Researcher: The target is a bacterial MoaD/ThiS family protein, possibly one domain of it: MIMYIEFYASLMKYLPPGKLRFRREIIVEDSLILSRLIERYHILPEEAHLVLVNGFYVYAEDREHRQLQEGDVVSIWPPVAGG

The starting minibinder, our first working design, has 94 residues: SALAQLALALLKAAASAITALERGLVPGVSKKEIEDTKAVLNEFMKEVKGAKSEEELKELFPKAAQKIFKINQNAFQEFKESLGDAFWEMDKAD

Where does it sit?

Modeller: Mainly its third and fourth helices lie against the target's strands and adjoining loops, around target Y57, W77 and V80. Every structure and binding change here is computed, not measured.

Researcher: Binder Q66 hydrogen-bonds to the backbone of target N54 and G55, while K80 salt-bridges target E6 and contacts W77. Is binding gained or reduced with Q66→F + K80→N?

Modeller: Reduced, in the prediction. No reliable pose emerges. Losing those polar links probably hurts, though neither edit can be blamed alone.

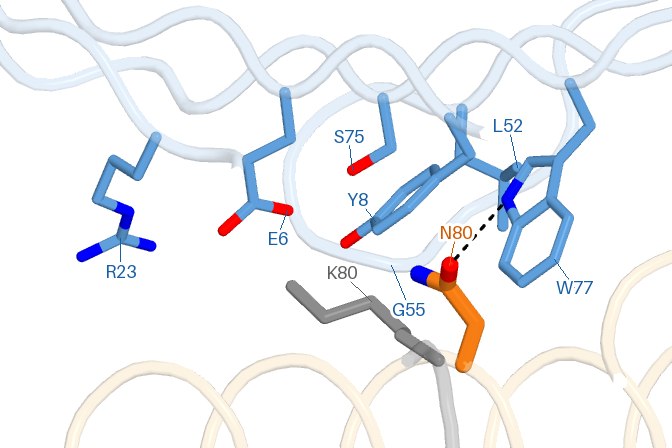
K80→N near target E6, R23 and W77, with the old side chain gray, the new one orange and target residues blue. Dashes in these pictures mark polar contacts in a single prediction; the description keeps to bonds found in a majority of the models.

Researcher: Binder E81 rests against target F22, and D85 salt-bridges target R21. Does E81→F + D85→Q improve binding?

Modeller: No, it is predicted to bind worse. Its placement is uncertain, but removing two negative charges near target R21 may be the cost.

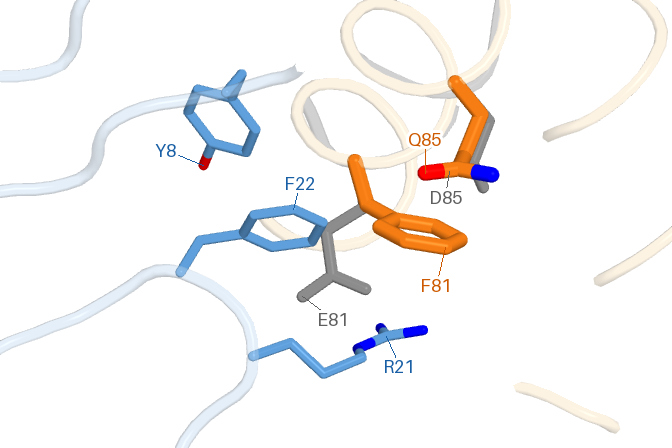
E81→F + D85→Q beside target Y8, R21 and F22.

Researcher: Binder D85 has that salt bridge, and W88 lies against target A9 and S10. How would affinity compare with D85→Y + W88→I?

Modeller: Predicted affinity is comparable, so the working design stays. Y85 hydrogen-bonds to target R21 and lies against R21 and F22, perhaps making up for the salt bridge. The smaller I88 keeps only target A9.

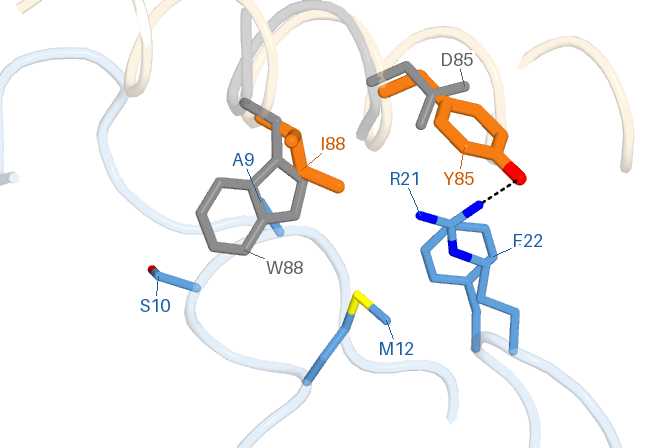
D85→Y + W88→I with target A9, S10, R21 and F22.

Researcher: Consider L83→S, where the binder's leucine leans on target W77. Does it raise, lower or preserve binding?

Modeller: It lowers predicted binding sharply, leaving no dependable pose. Serine is probably too short to cover the tryptophan ring.

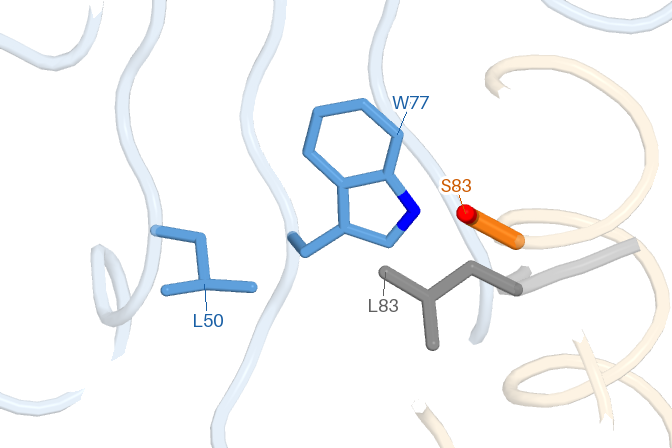
L83→S beside target L50 and W77.

Researcher: Binder K58 hydrogen-bonds to target H49 and touches L50 and Y57; binder Q77 hydrogen-bonds to target Y8. Should I worry about K58→H + Q77→K?

Modeller: Yes, binding is predicted to worsen. The new contacts are unresolved. Histidine may fit poorly, or the new lysine may be repelled by target R23.

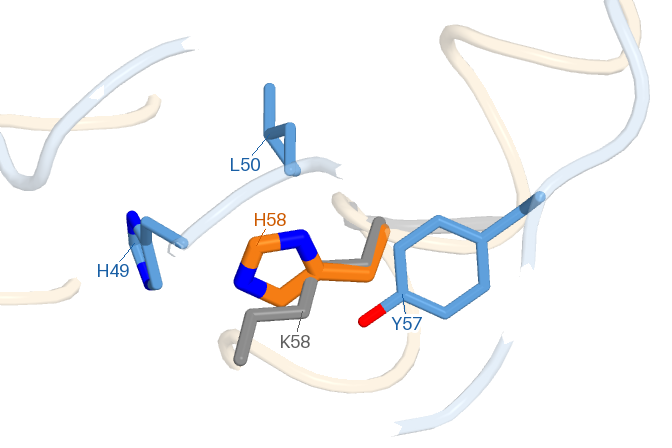
K58→H, laid onto the earlier design's pose, with target H49, L50 and Y57.

Researcher: Binder F69 and D91 have no lasting target contacts. Does the F69→K + D91→Q variant outperform the working design?

Modeller: Yes, by a large predicted margin, and it becomes the working design. Q91 hydrogen-bonds to target S10 and the backbones of S10 and P79, and rests on V80. K69 grazes target N54, and binder P62 gains contact with target L52. Glutamine's amide can both donate and accept hydrogen bonds, which may suit this site, but either edit could be responsible.

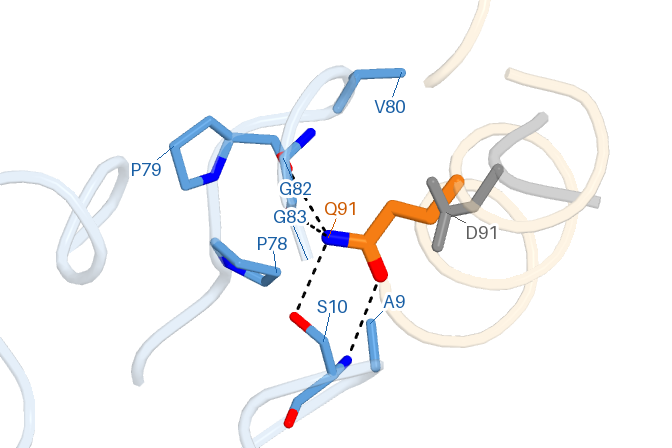
D91→Q near target S10, P79 and V80.

Researcher: Binder F61 nestles among target L50, L52 and W77, and L83 touches that same tryptophan. Is binding gained or reduced with F61→Y + L83→R?

Modeller: Greatly reduced, the prediction says, with no trustworthy pose. Forcing a hydroxyl and a charge into this hydrophobic patch is plausibly costly, though their effects aren't separated.

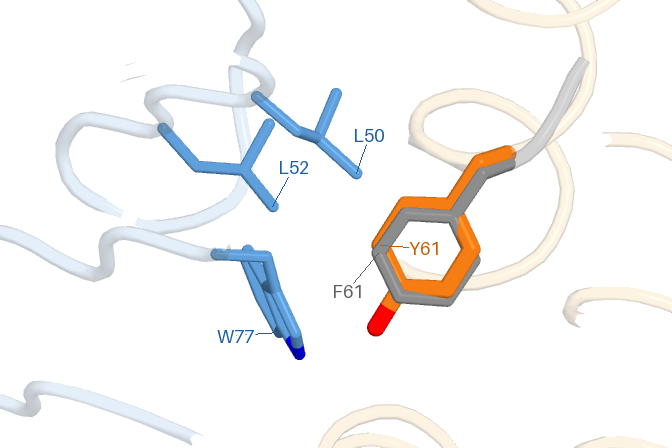
F61→Y, laid onto the earlier design's pose, with target L50, L52 and W77.

Researcher: Binder P62 sits against target L52 and Y57. Does P62→S make it bind better?

Modeller: Yes, predicted binding rises greatly, and the edit is kept. S62 still touches target Y57 and hydrogen-bonds to the backbone of G55 and Y57. Binder E55 now reaches target Y57 and Y59, and K58 bonds to target H49's backbone. The small hydroxyl probably suits exposed backbone, and removing proline may also relax the third helix.

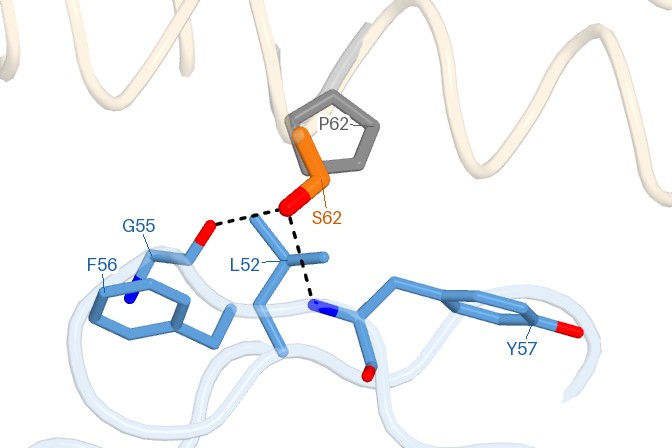
P62→S with target L52, G55, F56 and Y57.

Researcher: Binder L6, in the first helix, skims target H49 and V80; F87, in the fourth, contacts target W77, P78 and V80. How would affinity compare with L6→F + F87→I?

Modeller: Predicted affinity is higher, and both edits carry forward. F6 settles against target H49, while I87 keeps the old contacts and adds target A9, although binder E55 loses target Y59. Better hydrophobic fit at either position could explain it.

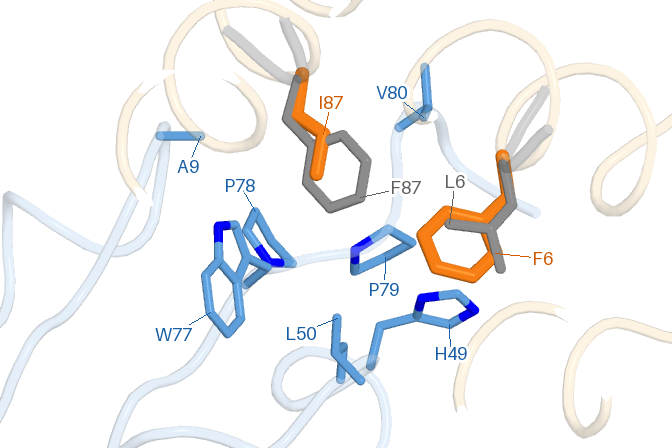
L6→F + F87→I among target A9, H49, W77, P78 and V80.

Researcher: Binder E55 hydrogen-bonds to target Y57, and K58 contacts target H49, L50 and Y57. Does E55→K + K58→A raise, lower or preserve binding?

Modeller: It preserves predicted binding and isn't kept. A58 retains only target Y57, but K55 salt-bridges target E61 and touches Y59, and binder F6 gains target L50. Gains may offset losses.

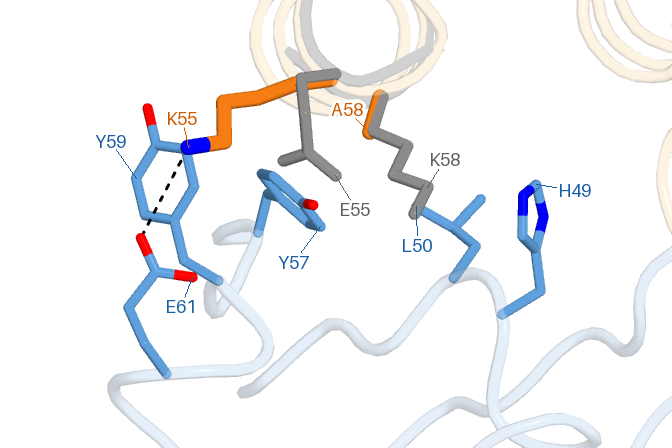
E55→K + K58→A near target H49, Y57, Y59 and E61.

Researcher: Binder E54 hydrogen-bonds to target H49, and Q91 to target S10 and P79. Might E54→D + Q91→D wreck binding?

Modeller: No, predicted binding holds, and the working design stands. D54 keeps its bond, while D91 shifts to target A81, bonding to its backbone. So glutamine's particular hydrogen bonds seem replaceable here.

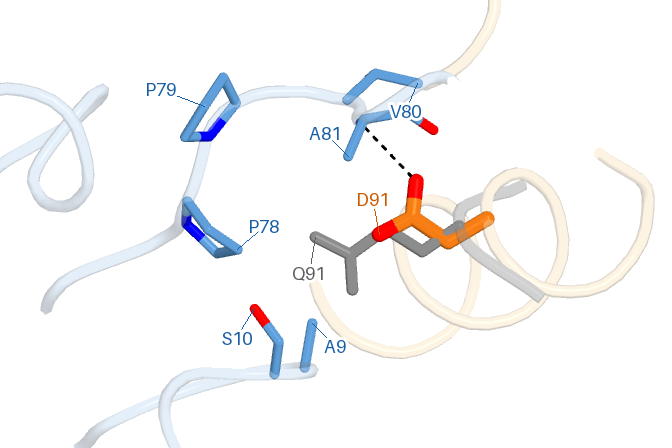
Q91→D with target S10, P79, V80 and A81.

Researcher: Binder E59 lies against target Y57 and Y59, hydrogen-bonding to the latter. Does E59→K outperform the working design?

Modeller: No, they are predicted to perform alike, so glutamate stays. K59 touches only target Y57, suggesting the lost hydrogen bond adds little.

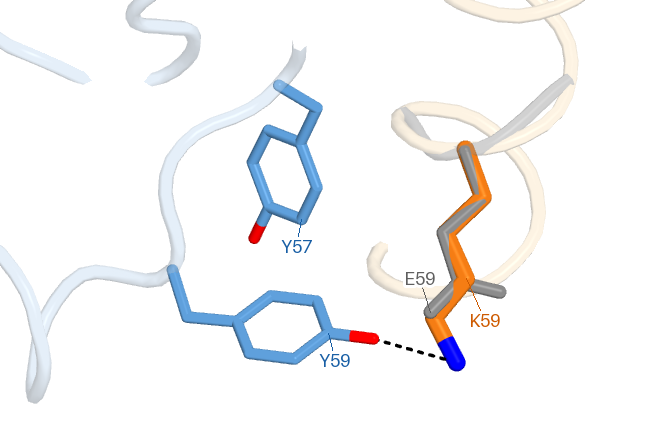
E59→K beside target Y57 and Y59.

Researcher: Binder E54 and Q77 hydrogen-bond to target H49 and Y8, respectively. Is binding gained or reduced with E54→I + Q77→Y?

Modeller: Neither; predicted binding is about level, and the edits are dropped. I54 only brushes target H49, and Y77 leans on target R23. Either both bonds are dispensable or the new packing compensates.

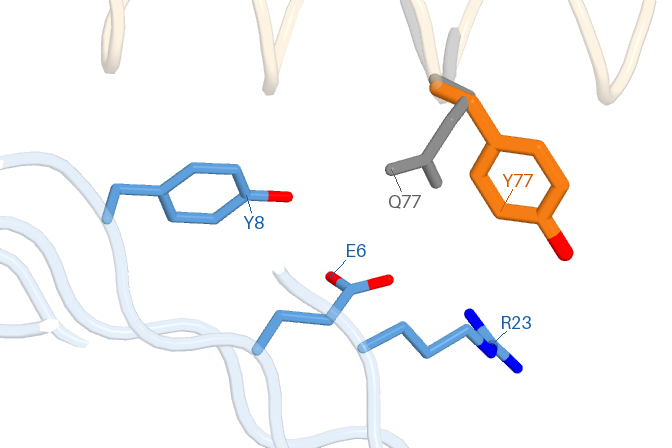
Q77→Y near target E6, Y8 and R23.

Researcher: Binder F6 rests on target H49. Does F6→T improve binding?

Modeller: No, modelled binding stays about the same, and F6 remains. T6 hardly reaches target H49, so the ring seems unnecessary. That hints, without proving it, that I87 mattered more in the earlier pair.

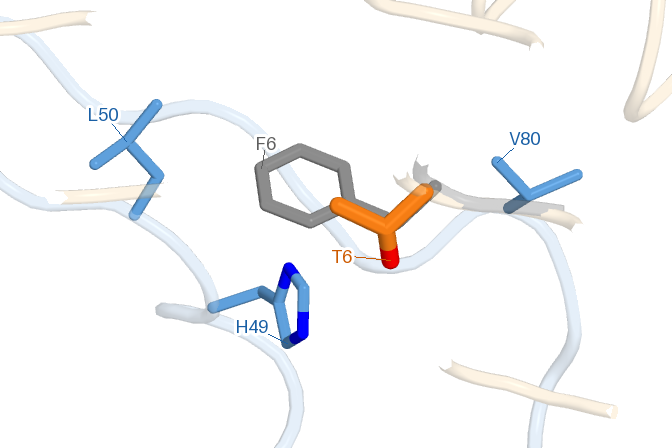
F6→T with target H49, L50 and V80.

Researcher: Binder Q5 touches target V80, and E55 bonds to target Y57. Imagine Q5→A + E55→K. How would affinity compare?

Modeller: Expected affinity is roughly unchanged, so neither is kept. A5 still reaches target V80, and K55 lies against target Y59. Both positions appear tolerant.

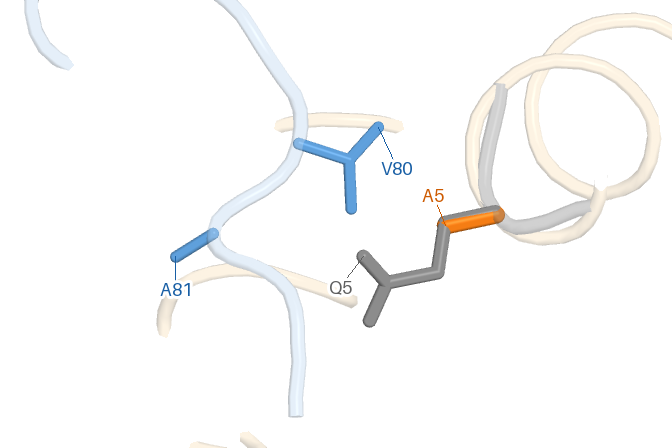
Q5→A beside target V80 and A81.

Researcher: Binder L83 leans on target W77, and the terminal D94 grazes target A81. Does L83→N + D94→E raise, lower or preserve binding?

Modeller: It preserves predicted binding, leaving the working design as it is. N83 still contacts target W77, and E94 skims target A81, G82 and G83. Asparagine is close to leucine in size, so reach may matter more than hydrophobicity, though serine appeared in an earlier background.

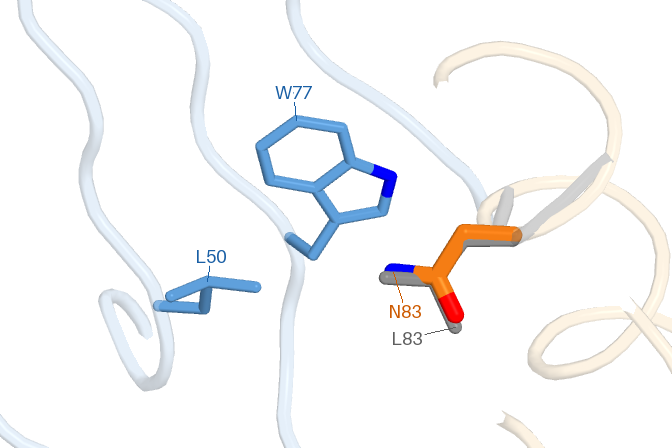
L83→N beside target L50 and W77.

Researcher: Which design is best overall?

Modeller: The one carrying L6→F + P62→S + F69→K + F87→I + D91→Q. It has a confidently modelled interface and is predicted to bind far better than the start: SALAQFALALLKAAASAITALERGLVPGVSKKEIEDTKAVLNEFMKEVKGAKSEEELKELFSKAAQKIKKINQNAFQEFKESLGDAIWEMQKAD

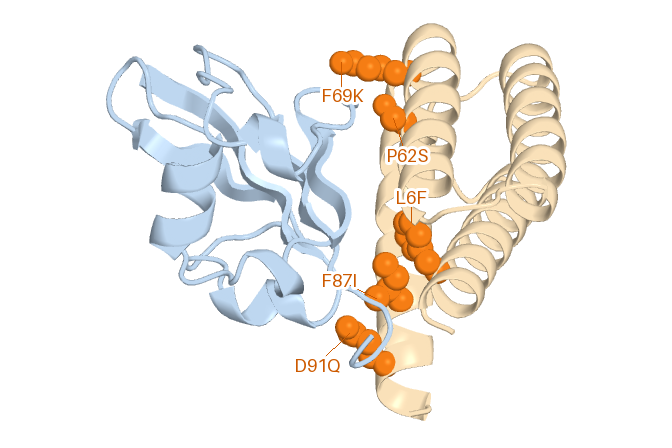
The final complex, target pale blue and binder pale orange, with side chains that differ from the start as orange spheres.

Researcher: What does this target want from a binder?

Modeller: The predictions favor hydrophobic cover over target L50, L52, W77 and V80, supplied by binder F61, I87 and a medium-sized side chain at 83. Alongside, they favor serine over proline at binder 62, bonding to the backbone of target G55 and Y57, the clearest gain from a single edit. Binder K69 and Q91 are favored as a pair, though the glutamine seems replaceable.

On the evidence of paired edits, they also favor keeping binder Q66 for backbone hydrogen bonds, K80 opposite target E6, and an acidic residue near target R21. Binder positions 5, 6, 54, 55 and 59 look permissive. The things to avoid in the binder are serine at 83, tyrosine at 61 combined with arginine at 83, and histidine at 58 combined with lysine at 77.